User: A tyrosine sits among glutamates on a strand of the UspA domain-containing protein from Exiguobacterium. How does this nanobody meet it?

Target: MGKVFLAADGSAHSKRALEKAIQLAKASDASIDIVHVVSAKESKEAALNSTGKIDLETKRQQMLQPLFDQIVAAGLEYEYIELRGEPDIELVKYANHQPYEYVVVGSRGLNTFQEFVLGSVSHKLAKRALAPVIIVK

Starting nanobody: EVKLVESGGGLVQPGGSLRLSCAASGFIFSILRMGWYRQTPGKQRDLVADIRNNGIPNYGDSVKGRFTISRDNTKNTVYLQMNSLKPEDTAVYYCARGVIYSERTYPYWGQGTQVTVSS

The predicted pose of the binder on its target:
């Protein structure tokens, strides 16, 4: 049973990327690893806010819940993986620590010339991930 | 706030049994891998067992066949049934949330519960 890697941040481009990840996972009889990186800054802010003012854990998970629901509705298995660090660094490390059938990531969108622009995550994954990288426009 | 509260530790004779429980709150329990780790003084925390969101378990080699991990997503609780306990199982047992792939994972730990196996 294979695995498809999906880089997730809850944005519109992550949601479009999920649709492709589902198609690939079905075609490959694979499960989906949904990988989210909590940045060092976000981790520091969460520690400071643990005094009860902001529930970042619940908000983060609610942000991603629609992705999980779509995977379940598609009849697929998933695992949610939370990493700490810089997204572009940690996503590459995790994508390369075990074999994946595909690494799926969204693009940033259009620039002023109506061209799709790679964000730092999609650029770094395209450059350094060992598995085939699918960038979803 | 994330809380993981372990219970069920204690003193037991070799060959005995204990059942550990970990009550979880402050996050959506059902989507995350949960696990038990143990630590003796001066050593790193070692995987005892973990269990995926879908209930599939994984065990460390030294506990296979003796320990059983389970979860109840309706009670937000993960359990460790420990049978045929040996003195080498003496350790502080920690409940953990999430995949522990490296120090860069986003783990949350409970305060731990002592298990002592003494002849």
């Amino acid at each position: 049973m294979g695995k498809v890697f999906l880089a997730a941040d809850g944005s519109a481009h992550s949601k479009r990327a999920l649709e492709k990840a589902i198609q690939l996972a079905k075609a490959s009889d694979a499960s989906i690893d949904i990988v989210h990186v909590v940045s060092a800054k976000e981790s520091k802010e969460a520690a400071l806010n643990s005094t009860g003012k902001i529930d970042l854990e619940t908000k983060r998970q609610q942000m991603l819940q629609p992705l999980f629901d779509q995977i379940v509705a598609a009849g697929l298995e998933y695992e949610y993986i939370e990493l700490r660090g810089e997204p572009d660094i940690e996503l590459v490390k995790y994508a390369n620590h075990q074999p994946y059938e595909y690494v799926v990531v969204g693009s940033r969108g259009l620039n002023t010339f109506q061209e799709f622009v790679l964000g730092s995550v999609s650029h770094k994954l395209a450059k350094r991930a060992l598995a085939p990288v699918i960038i979803v426009k | 706030e994330v809380k993981l509260v372990e219970s069920g530790g204690g003193l037991v004779q070799p060959g005995g049994s204990l059942r550990l429980s970990c009550a979880a709150s402050g996050f959506i329990f059902s989507i995350l891998r949960m696990g038990w780790y143990r630590q003796t003084p001066g050593k790193q925390r070692d995987l005892v067992a973990d269990i995926r969101n879908n209930g599939i378990p994984n065990y460390g080699d030294s506990v296979k066949g003796r320990f059983t991990i389970s979860r109840d997503n309706t009670k937000n609780t993960v359990y460790l049934q420990m049978n045929s306990l040996k003195p080498e199982d003496t350790a502080v047992y920690y409940c953990a949330r999430g995949v522990i792939y490296s120090e860069r994972t986003y783990p949350y730990w409970g305060q731990g519960t002592q298990v002592t196996v003494s002849s």

Expert: All structures and binding effects here are predictions, not experimental findings. Numbering runs sequentially along each chain, not by an antibody scheme.

That tyrosine, target Y80, lies against binder I31 and L32 in CDR1. Around it, binder R33 and R52 form salt bridges with target E79, and binder R97 with target E57 and E82. In CDR3, Y101 rests on the target's helical Y94 and H97.

User: What does L32F/T105K do?

Expert: Predicted affinity rises. Binder F32 keeps leucine's contact with target Y80 and also reaches Q61, plausibly because its ring is broader. In CDR3, K105 gives up threonine's packing against target L83, which binder Y106 takes over. Neither change is isolated, and the pair enters the parent sequence.

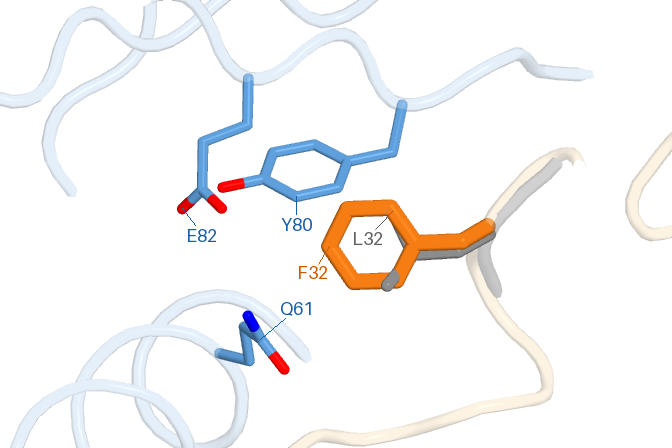
L32F beside target Q61, Y80 and E82, with the old side chain gray, the new one orange and target residues blue. Only one of the repeated predictions is pictured each time, with dashes for its possible hydrogen bonds; some don't hold up in repeat predictions, and the text doesn't count them.

User: And G26L/I28T/N54H?

Expert: This variant is a far poorer predicted binder. In the parent sequence, I28 lies against target T58, Q61 and Q62, while G26 and N54 only graze the target. Leucine might crowd CDR1, and threonine offers less nonpolar surface, but no reliable complex emerges to check either idea.

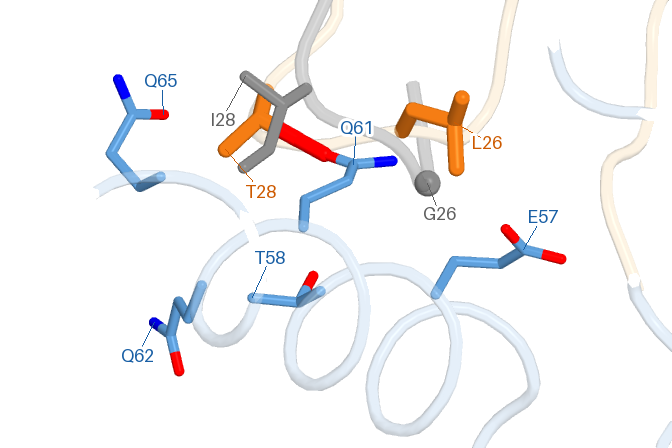
I28T and G26L with target E57, T58, Q61, Q62 and Q65.

User: How about R52G/Y106K/Y108E?

Expert: Predicted binding is much weaker, and the nanobody's placement is uncertain. The changes replace binder R52, paired with target E79, binder Y106, resting on target L83, and binder Y108, hydrogen-bonded to target R84. Their separate costs are unknown.

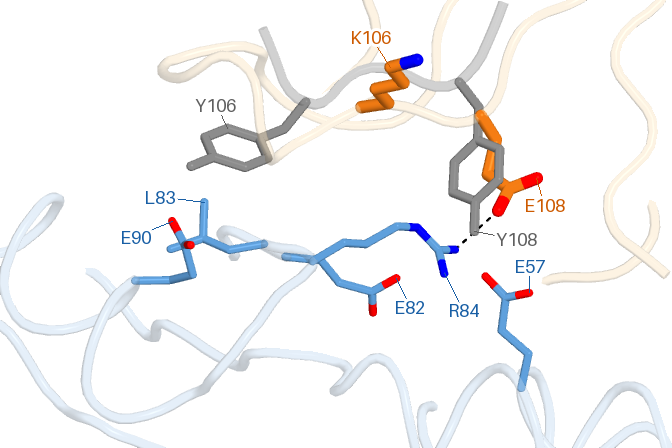
Y106K and Y108E with target E57, E82, L83, R84 and E90.

User: What happens with F27Y/I31L/Y108N?

Expert: It is predicted to bind worse. Binder position 27 stays peripheral, and L31 meets target Q61, F68 and Y80 as isoleucine does. The shorter binder N108 loses the hydrogen bond to target R84, a possible cause. Binder K105 also replaces R104 as the partner of target E90.

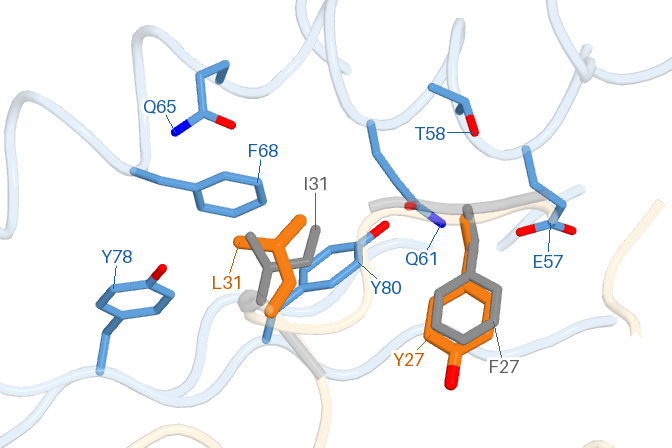
I31L and F27Y near target E57, T58, Q61, F68 and Y80.

User: And I56T/S102D/K105S?

Expert: Predicted affinity is about the same, so the parent sequence stays. None of these binder positions holds the target steadily before or after, which may explain the tolerance. Contacts lost elsewhere, including binder R104 with target E90 and binder Y106 with target L83, seem to cost little.

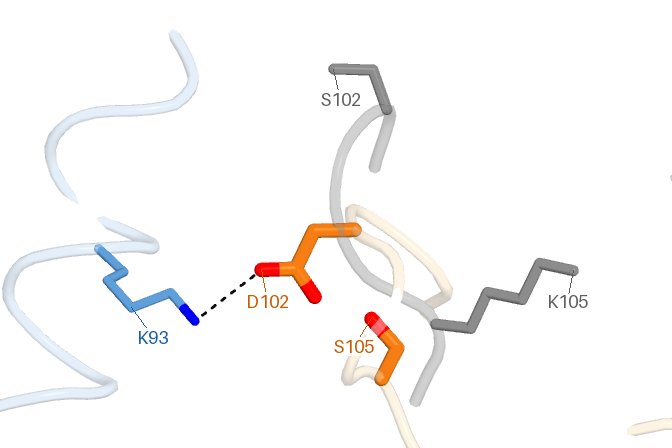
K105S and S102D with target K93.

User: What about R97F/Y106L?

Expert: These changes are expected to hurt badly, leaving no dependable bound structure. Binder R97 bridges target E57 and E82, and Y106 covers target L83. Phenylalanine removes a positive charge near target R84 but cannot form salt bridges, probably a poor trade.

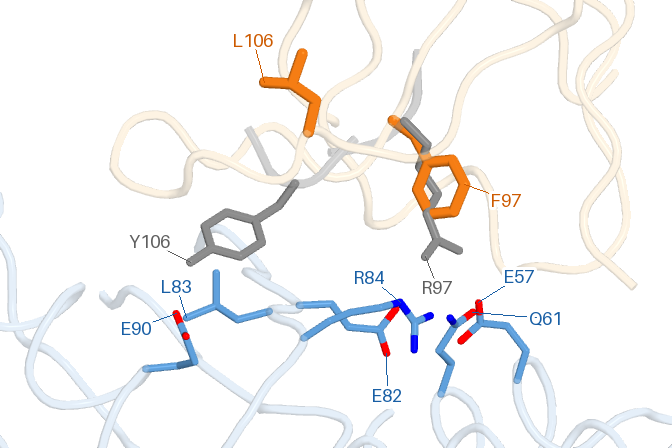
Y106L and R97F laid onto the parent pose, near target E57, E82, L83 and R84.

User: How does G26E/I28V/Y106F fare?

Expert: Predicted affinity falls steeply, with no clear docking arrangement. Binder G26 lies near target D55 and E57, so a glutamate there could be repelled. The variant also trims binder I28 against the target helix and removes the hydroxyl of binder Y106, so the cause remains open.

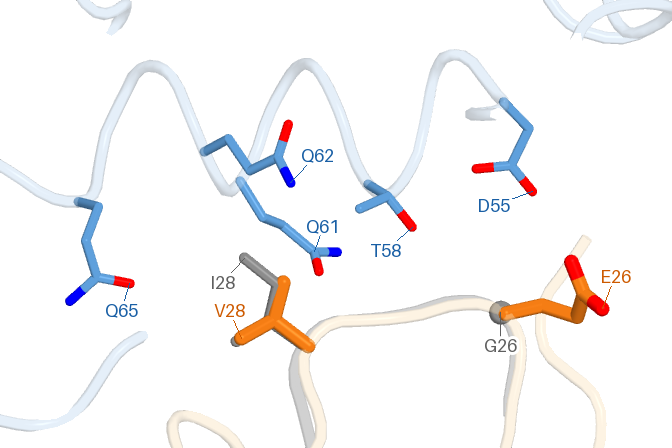
I28V and G26E laid onto the parent pose, with target D55, T58, Q61, Q62 and Q65.

User: And N54S/Y101K/R104K?

Expert: It is a poorer predicted binder. Binder S54 gains a hydrogen bond to target E77, but K101 only brushes target H97, where tyrosine packs against both Y94 and H97. Binder K104 also lacks arginine's salt bridge to target E90. That bridge disappears harmlessly in I56T/S102D/K105S, making the lost ring the likelier cause.

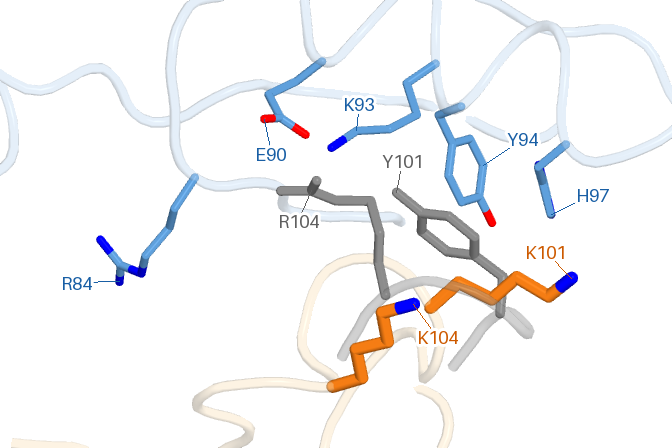
Y101K and R104K with target R84, E90, K93, Y94 and H97.

User: What does R52K/N54S/Y106E do?

Expert: Predicted binding is stronger, and this becomes the parent sequence. Binder K52 preserves the salt bridge to target E79, while S54 hydrogen-bonds to target E77, which asparagine only skims. Binder E106 gives up the packing on target L83. The new hydrogen bond may contribute, though it is not tested alone.

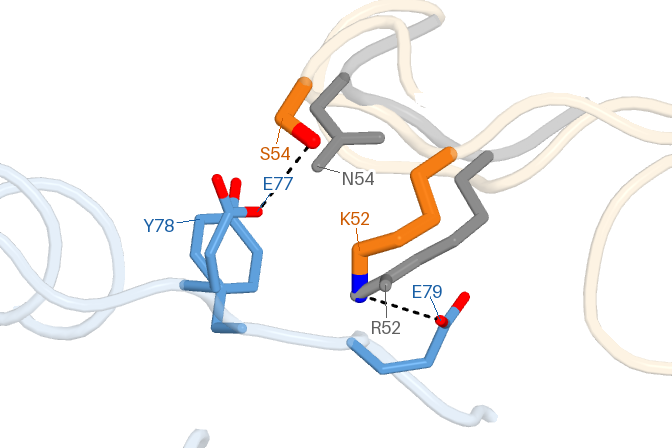
R52K and N54S with target E77, Y78 and E79.

User: How about I56T/S102P/R104A?

Expert: Predicted binding is essentially unchanged, and these changes are not kept. Binder A104 removes a positive charge near target K93, but binder K105 approaches that same lysine as it pairs with target E90. Binder K52 switches from target E79 to E77, while binder S54 loses its hydrogen bond and Y101 leaves target H97. Gains and losses may cancel.

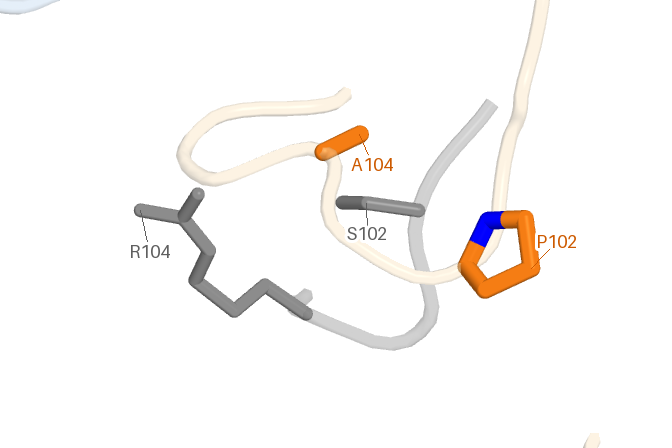
R104A and S102P, with the old binder laid onto the new pose.

User: And S30G/R33D/R97K?

Expert: This variant is predicted to bind far worse and cannot be placed reliably. Binder S30 is marginal, but R33 pairs with target E79, so aspartate would face a like charge. Lysine at binder position 97 keeps the charge, yet may not reproduce arginine's geometry at target E57.

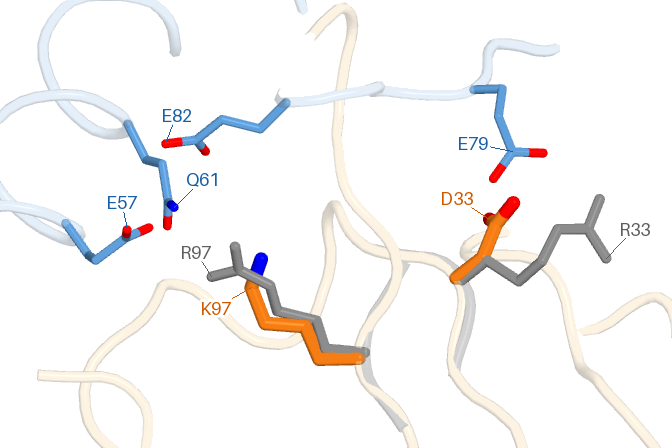
R97K and R33D laid onto the parent pose, with target E57, Q61, E79 and E82.

User: What about I28D/N53D/Y101R?

Expert: Predicted affinity drops sharply, without a trustworthy complex. In the parent sequence, I28 meets target Q61 and Q62, N53 hydrogen-bonds to target Y78, and Y101 nestles against target L83, Y94 and H97. All three become charged, and the cost of burying charges could explain the result.

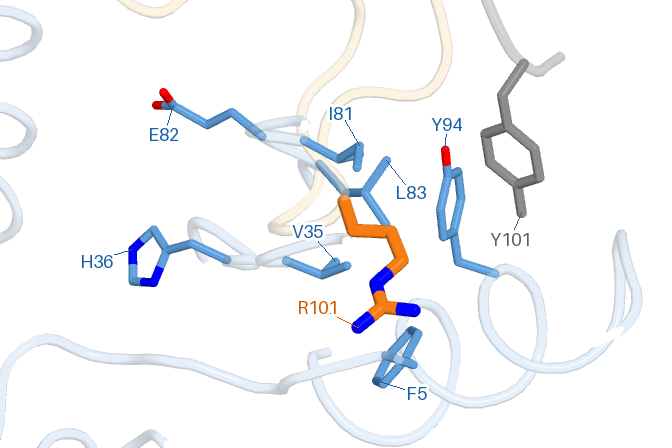
Y101R laid onto the parent pose, among target residues including I81, E82, L83 and Y94.

User: And I28Q/R33H/R97H?

Expert: Predicted binding is far weaker, again with no settled arrangement. Histidine is shorter than arginine and mostly neutral, so binder positions 33 and 97 probably cannot sustain their salt bridges to target E79 and E57. Binder Q28 also puts a polar group where isoleucine packs.

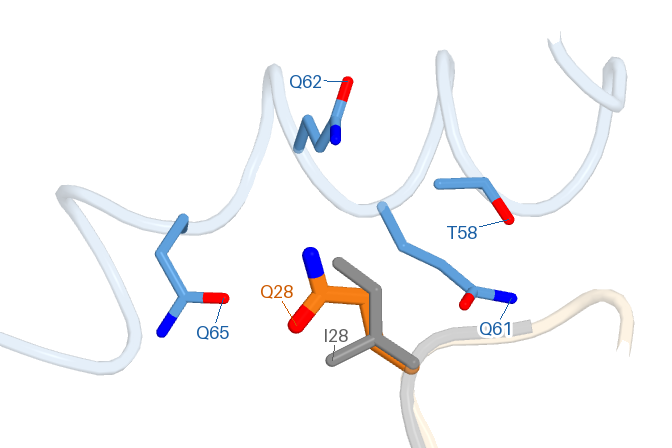
I28Q laid onto the parent pose, with target T58, Q61, Q62 and Q65.

User: What happens with G26A/I28V?

Expert: Predicted affinity hardly moves, and the parent sequence stands. Binder A26 gains a backbone hydrogen bond to target T58. Binder V28 keeps its backbone bond to target Q61 and packs against T58 and Q61 instead of Q61 and Q62. This tolerance suggests that valine is not the main problem in G26E/I28V/Y106F, although the parent sequences differ.

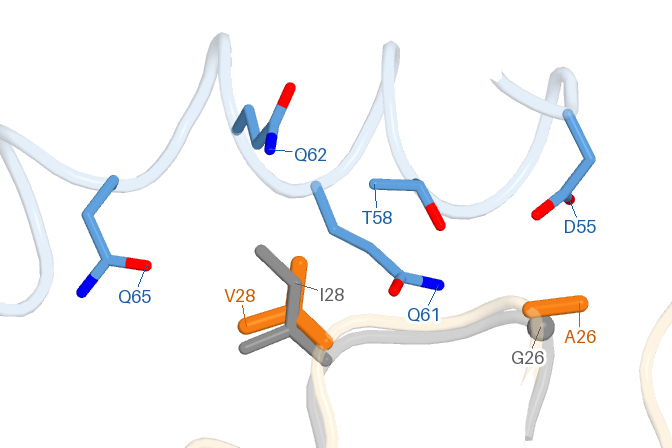
I28V and G26A with target D55, T58, Q61, Q62 and Q65.

User: How does S30R/F32I fare?

Expert: It is a much poorer predicted binder. Binder position 30 trades a glancing contact with target Y78 for one with Q65. Binder I32 still touches target Y80 but no longer reaches Q61, supporting the idea that a ring fits better. Binder K52 also loses target E79 and approaches the like-charged target K3, so the effect may extend beyond CDR1.

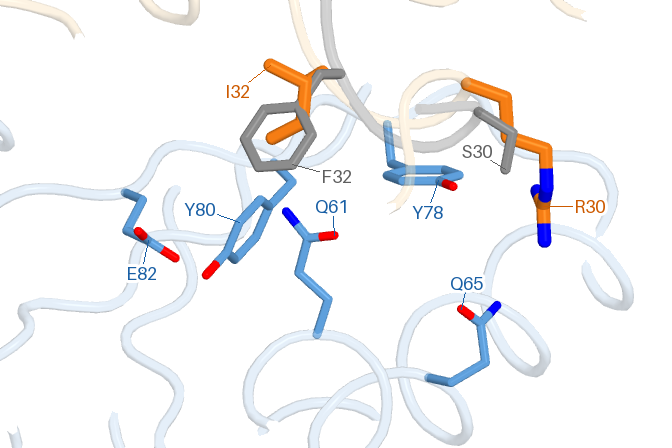
F32I and S30R with target Q61, Q65, Y78, Y80 and E82.

User: And I56T/R104A/P107D?

Expert: These changes are expected to help, and they are kept. None of the new side chains grips the target, so the benefit appears indirect. Binder R104's charge near target K93 is gone, binder K105 pairs with target E90, and binder E106 settles against target R84. Binder K52 moves from target E79 to E77, and binder S54 loses its hydrogen bond. Since I56T/S102P/R104A is neutral, the difference lies in adding P107D, retaining S102, or both.

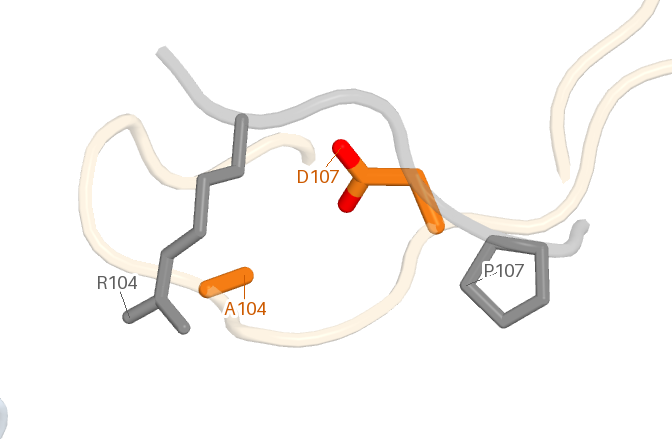
R104A and P107D, with the old binder laid onto the new pose.

User: Which design comes out best overall?

Expert: The one carrying L32F/R52K/N54S/I56T/R104A/T105K/Y106E/P107D. It is a far better predicted binder than the starting nanobody, with a confidently modelled interface.

Final nanobody: EVKLVESGGGLVQPGGSLRLSCAASGFIFSIFRMGWYRQTPGKQRDLVADIKNSGTPNYGDSVKGRFTISRDNTKNTVYLQMNSLKPEDTAVYYCARGVIYSEAKEDYWGQGTQVTVSS

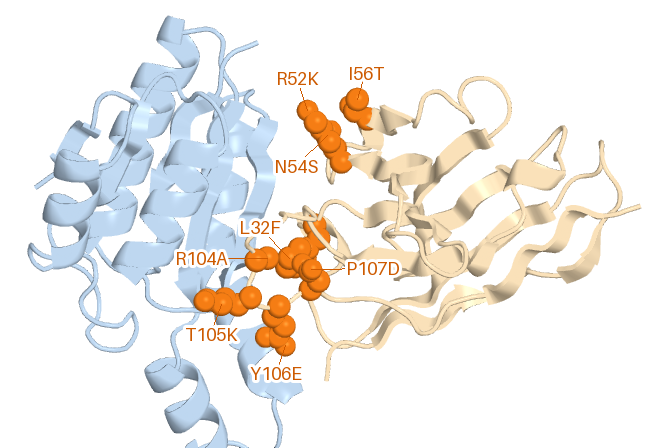
The final complex, with the target pale blue, the binder pale orange and side chains that differ from the start as orange spheres.

User: What does this target want from a binder?

Expert: The predictions favor nonpolar packing bordered by complementary charges, though grouped changes make each position's role an inference. In CDR1, that means isoleucine or valine at 28 against target Q61, isoleucine at 31 against target F68 and Y80, and phenylalanine at 32 spanning target Q61 and Y80. Binder Y101 supplies a ring for target L83, Y94 and H97.

The target's E57, E77, E79 and E82 favor positive partners: arginines at binder 33 and 97, and lysine or arginine at 52. Binder N53 and Y108 hydrogen-bond to target Y78 and R84, while binder K105 and E106 pair with target E90 and R84. Binder positions 56 and 102 appear permissive.

The predictions argue against bulky or acidic residues at binder 26, polar ones at 28, a smaller side chain at 32, charge at 101, and replacing R33, R97 or Y108.